Arginines, aromatics and a tight loop: nanobody mutants against a HicB-family protein

The chemical problem here is a mixed surface. The target patch combines acidic side chains, which call for positive charge, with a small greasy strip along its strands, which calls for flat hydrophobic groups. Between them lies exposed backbone that can be hydrogen bonded. A binder has to serve all three at once, and its loops have to hold a shape that allows it.

The target is a predicted nuclease of the RNase H fold, HicB family, from Methylobacteriaceae (the sequence may be one domain of it). The binder is a nanobody. Structures and outcomes alike were computed; nobody measured binding, so "stronger" and "weaker" below are predictions.

Target sequence: MQGYIAIIQPPDSSGEYAVVFPDVPGCASCGETFASAVEAGREALSLHLGSMRADGEALPVARSYETILADPDWAEERQGATLQLITPRALTGERVRVNITIDKGLLRQADEAAQARGLTRSGLIEDALAATIGA

Starting nanobody: QVQLVESGGRLVQTGGSLRLSCAASGDTSGIERMGWFRQAPGKEREFVAAIILENDREYYADSVAGRFTISRDNAKNTVALQMNSLKPEDTAIYYCAAFRNRRRKRFSFYWGQGTQVTVSS

Backbone model:
């Protein structure tokens, strides 16, 4: 999956980290911790790119870390911020039905985690598989 | 500053419908995205739906896709969330959020005070 550089600003008076993607206009997220902001950014990016793909739009060109670091249009936004490459979850555009057998206790924990993240069971499983296989 | 005011939360039966509204006021220049989050007791706040104001592109969490619809209401910086086929797990405080991006300024998220939605079994 093509990754995109995020600008992650430290908390202001809101207490939230803010995440934006210079190459994906309108894609933004936030979180109370750095880790949760990054994960919310990954989800926002994945949803945004998925919507563009479903509409038949070309995905935005992803510029390098060095190019965005040097871009004067983002200089103020970078002050005090972290630049990080964030890769969207794997997006095939086609979903297929599969059947699996999973330990009952683990599945219950997975369902609780999925609900906390605003994901379905299938969404959490896809995310875990992508992370495990090095996506 | 941006002020967000939600309305429409109440008690409804399982299978019922409910419409939430959110209006932004104050200095609304630079708002690019508006949307909804929710938080159930003892759980982290989770994303529900958002709309990009430039092109009306809509986004939904998997847990609500097909049941909830976000739309622009009658004003430029007003959004609504139509919630159908409600389930007890939809019980939460629903927060309106706005993302503001003004060039050469820090990006900002603004939050409303929240409106309670309770779905009885």
């Amino acid at each position: 999956m093509q990754g995109y550089i995020a600008i992650i600003q430290p908390p202001d008076s809101s207490g939230e980290y803010a995440v934006v993607f210079p190459d994906v206009p309108g894609c933004a997220s936030c979180g109370e911790t750095f880790a949760s902001a990054v994960e919310a950014g990954r989800e926002a990016l994945s949803l945004h790119l998925g919507s563009m793909r479903a509409d038949g739009e070309a995905l935005p060109v992803a510029r390098s870390y060095e190019t965005i670091l040097a871009d004067p249009d983002w200089a103020e936004e970078r002050q005090g911020a972290t630049l990080q490459l964030i890769t969207p979850r794997a997006l095939t555009g086609e979903r297929v039905r599969v059947n699996i057998t999973i330990d009952k206790g683990l599945l219950r924990q997975a369902d609780e985690a999925a609900q906390a993240r605003g994901l379905t069971r299938s969404g959490l499983i896809e995310d875990a598989l992508a992370a495990t296989i090095g996506a | 500053q941006v002020q967000l005011v939600e309305s429409g939360g109440r008690l409804v039966q399982t299978g019922g419908s409910l419409r939430l509204s959110c209006a932004a006021s104050g200095d609304t220049s630079g708002i690019e995205r508006m949307g909804w989050f929710r938080q159930a007791p003892g759980k982290e706040r989770e994303f529900v739906a958002a709309i990009i104001l430039e092109n009306d592109r809509e986004y939904y969490a998997d847990s609500v896709a097909g049941r909830f619809t976000i739309s622009r209401d009658n004003a430029k910086n007003t959004v609504a969330l139509q919630m159908n086929s409600l389930k007890p797990e939809d019980t939460a405080i629903y927060y309106c959020a706005a993302f503001r991006n003004r060039r050469r300024k820090r990006f900002s998220f603004y939050w409303g005070q929240g409106t309670q939605v309770t779905v009885s079994s």

Residues are counted straight along each chain, not by an antibody numbering scheme. Each mutant was built on the parent sequence, meaning the best design at that point.

The first mutant was Arg57→His, in CDR2. Arg57 formed salt bridges with target Asp55 and Glu57, hydrogen bonded to Ser51 through both its side chain and its backbone, and lay against Met52. Arg57→His vs. the parent sequence: much weaker, by prediction. The model gave no trustworthy placement for His57, so its contacts can't be read. Histidine is shorter and mostly uncharged at neutral pH, which probably makes it a poor partner for two acids. Arg57 stayed.

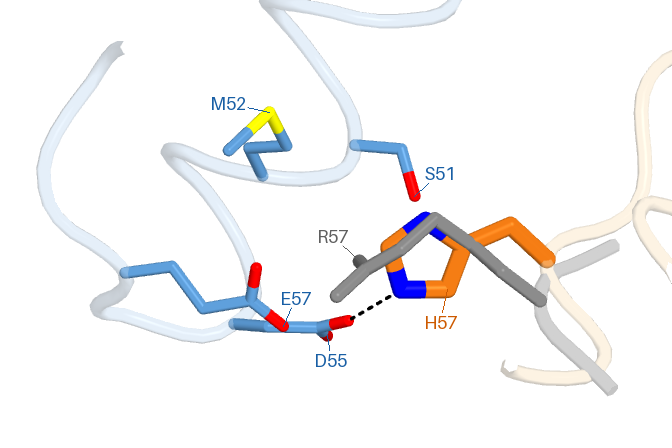
Close-up of Arg57→His with target residues Ser51, Met52, Asp55 and Glu57; the old side chain is gray, the new one orange and the target's residues blue. Only one of the repeated predictions is pictured each time, with dashes for its possible hydrogen bonds; the text counts only contacts that most of the models share.

Next came Asn101→Arg/Phe107→Tyr, both in CDR3. Asn101 had no steady contact with the target. Phe107 packed on target Gln9, Val20, Trp74 and Glu77, while its backbone hydrogen bonded to Gln9. This mutant was predicted to behave as an improved binder, and both substitutions were carried forward. Tyr107 kept the backbone bond and its contacts with Val20 and Glu77. Arg101 still touched nothing steadily, but the pose shifted: binder Arg102 took over the salt bridge to Asp12 that Arg106 had held, and Lys105 now reached Gln9 and Glu76. Extra positive charge near an acidic surface may have helped, though the pair can't be separated.

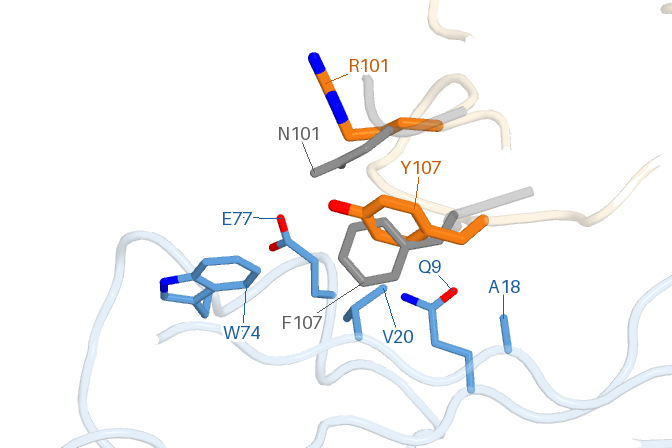
Close-up of Asn101→Arg/Phe107→Tyr with target residues Gln9, Ala18, Val20, Trp74 and Glu77.

Ile52→Thr tested a CDR2 residue that packed on target Gly26. Binding to the target was expected to decrease relative to the parent sequence. Thr52 only grazed Gly26, and Arg106 lost its hydrogen bonds to the backbone of Glu76 and Glu77. Threonine is smaller and more polar than isoleucine, a likely handicap in a packing role. Ile52 stayed.

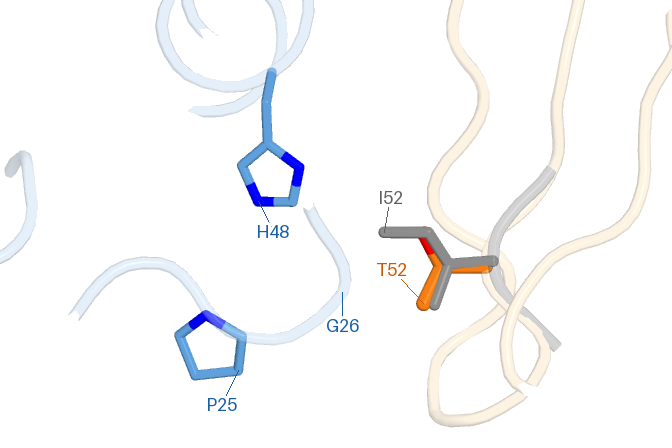
Close-up of Ile52→Thr with target residues Pro25, Gly26 and His48.

Ile52→Val, at the same position, kept the side chain purely hydrocarbon but one carbon shorter. It too appeared to impair binding to the target, again by prediction. Val52 still packed on Gly26, and elsewhere Arg33 and Arg106 even picked up contacts, so the contact list doesn't explain the loss. The missing carbon may matter, but that is a guess. Isoleucine was kept again.

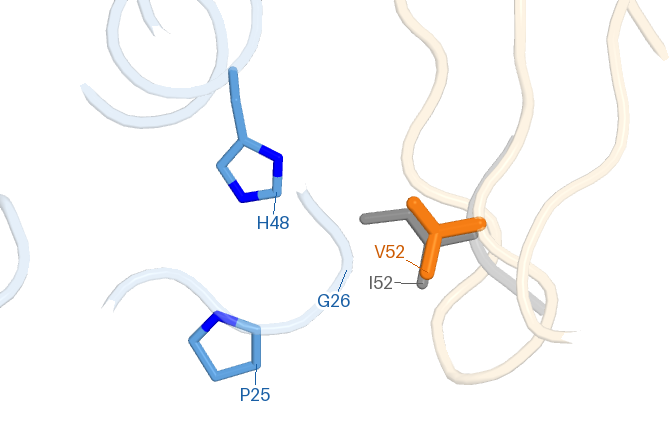
Close-up of Ile52→Val with target residues Pro25, Gly26 and His48.

Arg33→Pro/Arg106→Trp changed CDR1 and CDR3 together. The side chain of Arg33 hydrogen bonded to the backbone of target Ala28, and that of Arg106 to the backbone of Glu76, Glu77 and Gln79. Modelled binding was examined for this pair, and the result was a large loss relative to the parent sequence. Neither new residue had a dependable pose. Proline has no side-chain hydrogen-bonding group and tryptophan can offer far less than arginine, which fits the loss without assigning blame to either. Both arginines stayed.

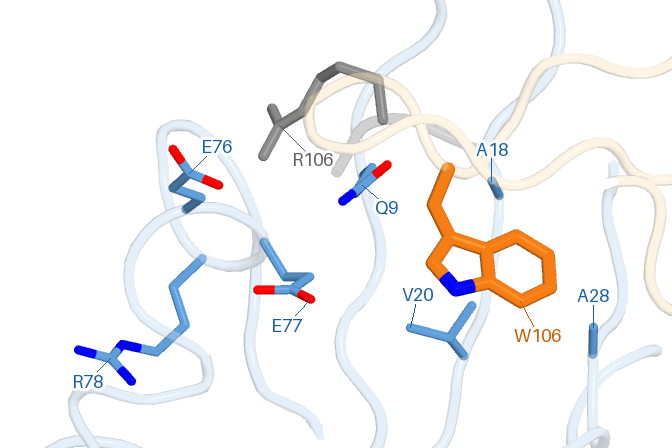
Close-up of Arg106→Trp, laid onto the earlier design's pose, with target residues Gln9, Ala18, Val20, Ala28, Glu76, Glu77 and Arg78.

Phe109→Leu addressed the greasy strip directly: Phe109, in CDR3, packed on target Ala28, Ser29 and Cys30. The mutant was predicted to be a badly compromised binder. Leu109 could not be placed with confidence. Leucine is hydrophobic too, so the likely shortfall is the broad, flat ring. Phe109 stayed.

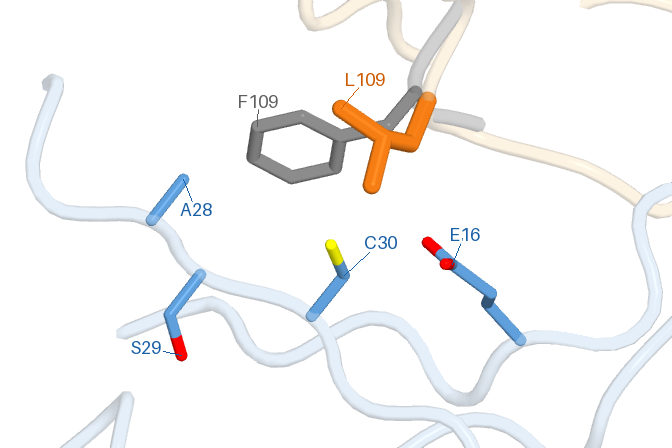
Close-up of Phe109→Leu, laid onto the earlier design's pose, with target residues Glu16, Ala28, Ser29 and Cys30.

Lys105→Arg/Ser108→Asn was another CDR3 pair. Lys105 packed on target Glu76 and Glu77 and hydrogen bonded to Gln9 through its backbone; Ser108 hydrogen bonded to Asp12. Modelled binding to the target was expected to decrease sharply relative to the parent sequence. Asn108 kept its bond to Asp12, but Arg105 merely brushed the two glutamates and lost the Gln9 bond. Arg101 gained a salt bridge with Glu77, while Arg102 lost its own with Asp12. Since charge was conserved at 105, the bulkier arginine may have disturbed the loop. The parent sequence was unchanged.

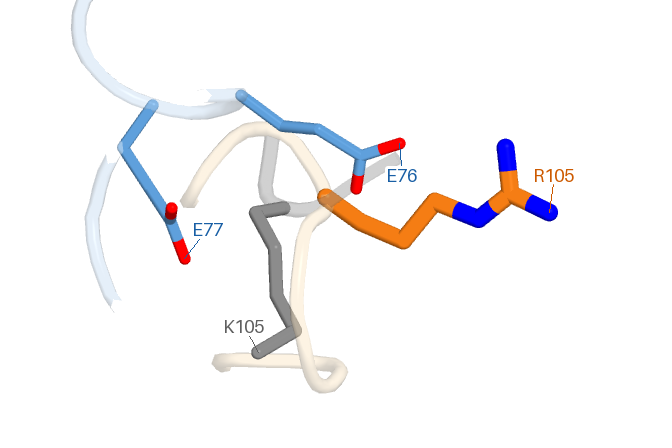
Close-up of Lys105→Arg with target residues Glu76 and Glu77.

Tyr107→Asp/Ser108→Leu altered two neighbors. Tyr107 packed on target Val20 and Glu77 and bonded to Gln9 through its backbone; Ser108 still bonded to Asp12. Tyr107→Asp/Ser108→Leu vs. the parent sequence: far weaker, as predicted by the model. Neither new residue settled into a reliable pose. Aspartate swaps an aromatic ring for a negative charge near Glu77, a plausible source of repulsion, but leucine's share is unknown. Tyr107 and Ser108 stayed.

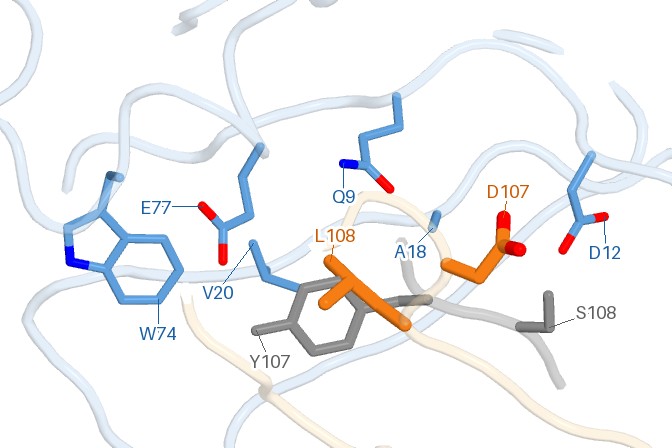
Close-up of Tyr107→Asp/Ser108→Leu with target residues Gln9, Asp12, Ala18, Val20, Trp74 and Glu77.

Lys105→Gly removed the whole side chain that lay against Glu76 and Glu77. The computed behavior was that of an improved binder, so Gly105 joined the parent sequence. The backbone bond to Gln9 survived. Arg101 formed a salt bridge with Glu77, and Arg106 turned from the backbone of Glu76 and Glu77 to that of Pro10. Arg33 now bonded to the backbone of Gly26 instead of Ala28. Arg101 could plausibly replace the lysine's positive charge, leaving the loop less crowded.

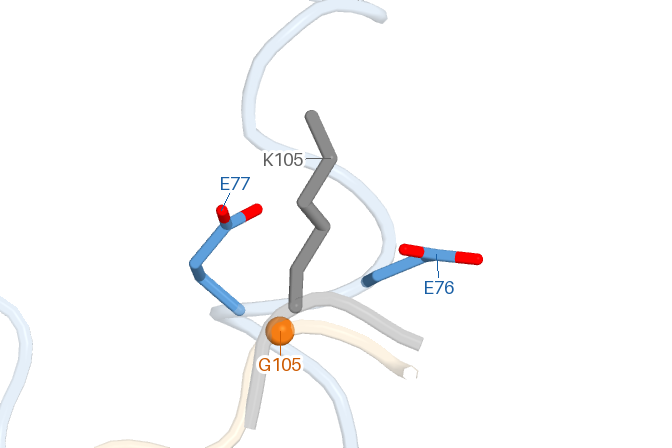
Close-up of Lys105→Gly with target residues Glu76 and Glu77.

Arg106→Ser/Ser108→Asn followed. Arg106 packed on target Gln9 and hydrogen bonded to the backbone of Pro10, and Ser108 bonded to Asp12. The pair appeared to impair binding to the target severely, by prediction. Asn108 held on to Asp12, but Ser106 hardly met Gln9 and lost Pro10. Arg102 also lost its salt bridge with Asp12, and Tyr107 its contact with Glu77. Serine is probably too short to do arginine's job, though Asn108 may have contributed. Neither change was kept.

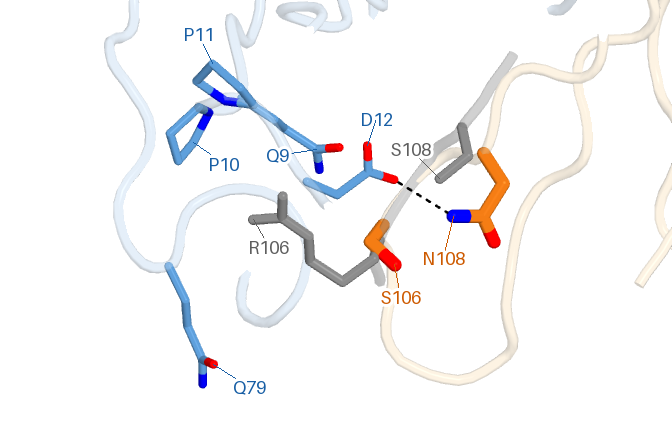
Close-up of Arg106→Ser/Ser108→Asn with target residues Gln9, Pro10, Pro11, Asp12 and Gln79.

Arg101→Gly/Gly105→Ser removed the arginine salt-bridged to target Glu77 and put a side chain back at 105, whose backbone bonded to Gln9. Modelled binding was examined for the pair, and the result was a large loss relative to the parent sequence. Neither position gave a confident pose. Losing a positive charge beside an acid is an obvious suspect, but this pair alone can't prove it.

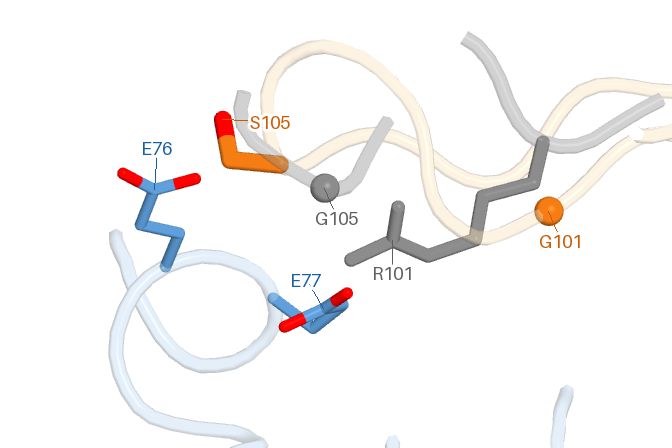
Close-up of Arg101→Gly/Gly105→Ser with target residues Glu76 and Glu77.

Gly105→Ser was then tried alone, with Arg101 intact. Predicted binding was expected to decrease greatly relative to the parent sequence. Ser105 skimmed Glu76 and Glu77, its backbone bond to Gln9 was gone, and so was the Arg102 salt bridge with Asp12. Gains by Arg57 and Ile52 didn't compensate. Lost loop shape is the likeliest reason, since glycine is unusually flexible. Gly105 stayed.

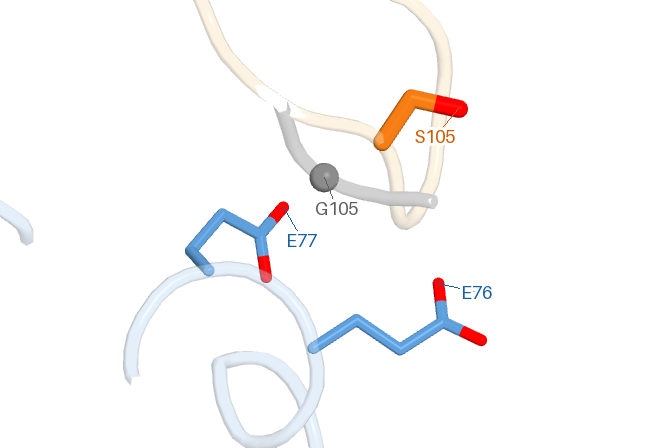
Close-up of Gly105→Ser with target residues Glu76 and Glu77.

Arg104→Tyr/Arg106→Tyr replaced two CDR3 arginines. Arg104 barely reached target Glu76, while Arg106 packed on Gln9 and bonded to the backbone of Pro10. Arg104→Tyr/Arg106→Tyr vs. the parent sequence: much weaker in the prediction. Tyr104 did no more than Arg104 had, and Tyr106 only skirted Gln9, without the Pro10 bond. Removing two positive charges near acids probably hurt as well. Both arginines stayed.

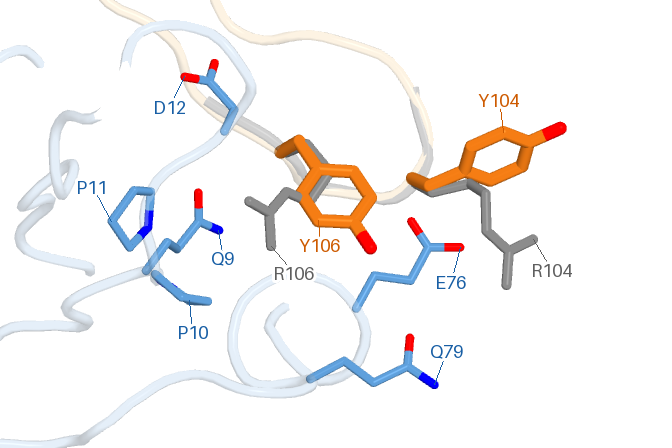
Close-up of Arg104→Tyr/Arg106→Tyr with target residues Gln9, Pro10, Pro11, Asp12, Glu76 and Gln79.

Tyr59→Arg, in CDR2, replaced a ring that packed on target Leu47, His48 and Ser51 and hydrogen bonded to His48. The mutant was predicted to be a compromised binder. Arg59 kept both kinds of contact with His48 but lost Leu47 and Ser51. Arg101 gained a salt bridge with Glu76, which didn't make up the difference. A charged chain is likely a worse neighbor for Leu47 than an aromatic one. Tyr59 stayed.

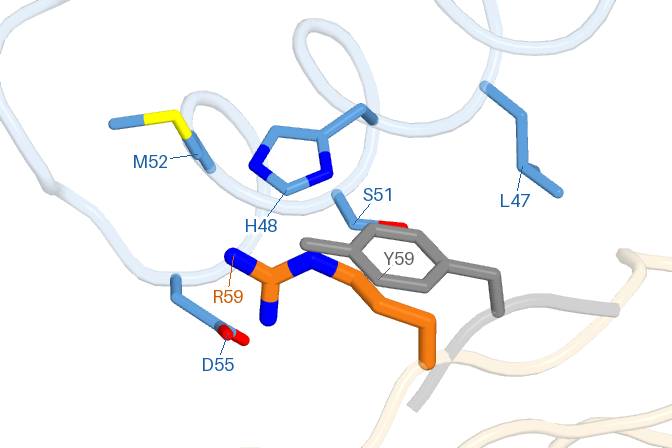
Close-up of Tyr59→Arg with target residues Leu47, His48, Ser51, Met52 and Asp55.

Ile52→Met/Phe99→Trp enlarged two hydrophobic contacts: Ile52 on target Gly26, and Phe99, in CDR3, on Val20 and Ala28. The pair appeared, by prediction, to impair binding to the target badly. Yet Met52 still packed on Gly26, and Trp99 touched more than before, adding Ala18 and Ser29. The one listed loss was a hydrogen bond from Arg57 to Ser51, which hardly accounts for so large a drop. Excess bulk is possible, but unproven. Neither change was kept.

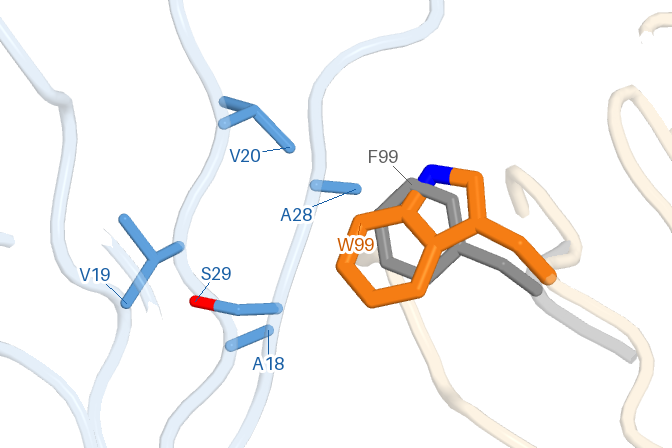
Close-up of Phe99→Trp with target residues Ala18, Val19, Val20, Ala28 and Ser29.

Arg33→Gln/Ser108→Thr paired CDR1 with CDR3. Arg33 hydrogen bonded to the backbone of target Gly26, and Ser108 to Asp12. Modelled binding was examined for this mutant, and the result was a gain over the parent sequence; both substitutions were kept. Gln33 preserved the Gly26 bond, while Thr108 just grazed Asp12 and Ser14. Arg57 packed on His48 and Ser51, and the backbone of Glu58 bonded to Ser51, although Tyr59 lost some contacts. Glutamine can still hydrogen bond without arginine's charge, which may suit a backbone partner, but the credit can't be divided.

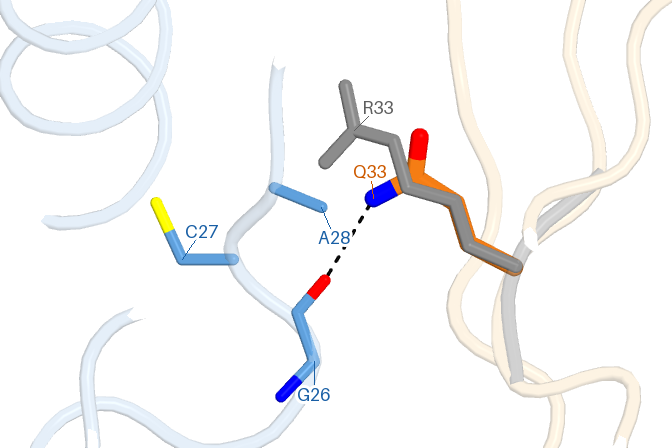
Close-up of Arg33→Gln with target residues Gly26, Cys27 and Ala28.

That was the last mutant, and its sequence is the overall best. It carries Arg33→Gln, Asn101→Arg, Lys105→Gly, Phe107→Tyr and Ser108→Thr, and is predicted to bind far more strongly than the starting nanobody.

Best design: QVQLVESGGRLVQTGGSLRLSCAASGDTSGIEQMGWFRQAPGKEREFVAAIILENDREYYADSVAGRFTISRDNAKNTVALQMNSLKPEDTAIYYCAAFRRRRRGRYTFYWGQGTQVTVSS

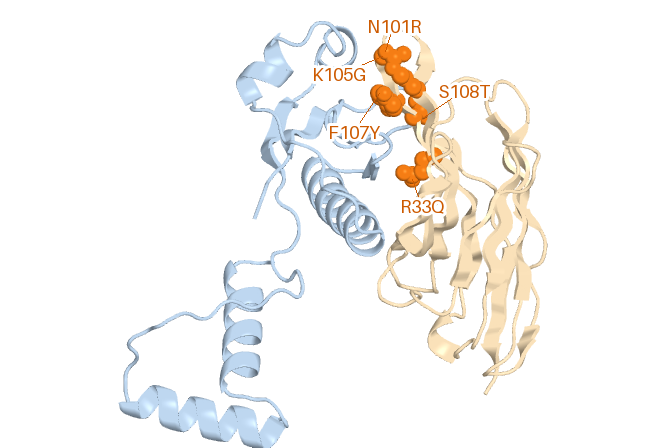
The whole final complex, with the target pale blue, the binder pale orange and the side chains that differ from the start shown as orange spheres.

So what does this target want from a binder? The predictions favor arginine at 57, where Ser51, Asp55 and Glu57 meet it; histidine was a poor substitute. They favor phenylalanine at 109 against Ala28, Ser29 and Cys30, and tyrosine at 59 against Leu47 and His48. At 52, isoleucine beat threonine and valine, and methionine failed only in company with Trp99, so that verdict, like the one on Trp99, is open.

Position 105 favors glycine: it outdid lysine, serine alone was much worse, and arginine fared badly alongside another change. Keeping the backbone bond to Gln9 seems important there, though not sufficient, since lysine had it too. Arginine at 106 looks valuable, as tryptophan, serine and tyrosine all came with large losses, but always with a second substitution. The same caution covers arginine at 101, an aromatic at 107, glutamine at 33 and threonine at 108.

The predictions advise against giving up positive charge near the acids, trimming the hydrophobic contacts, or adding side chains to the tight turn at 105. They also warn against counting contacts: Val52 and Trp99 kept or extended theirs, and their mutants still ranked lower.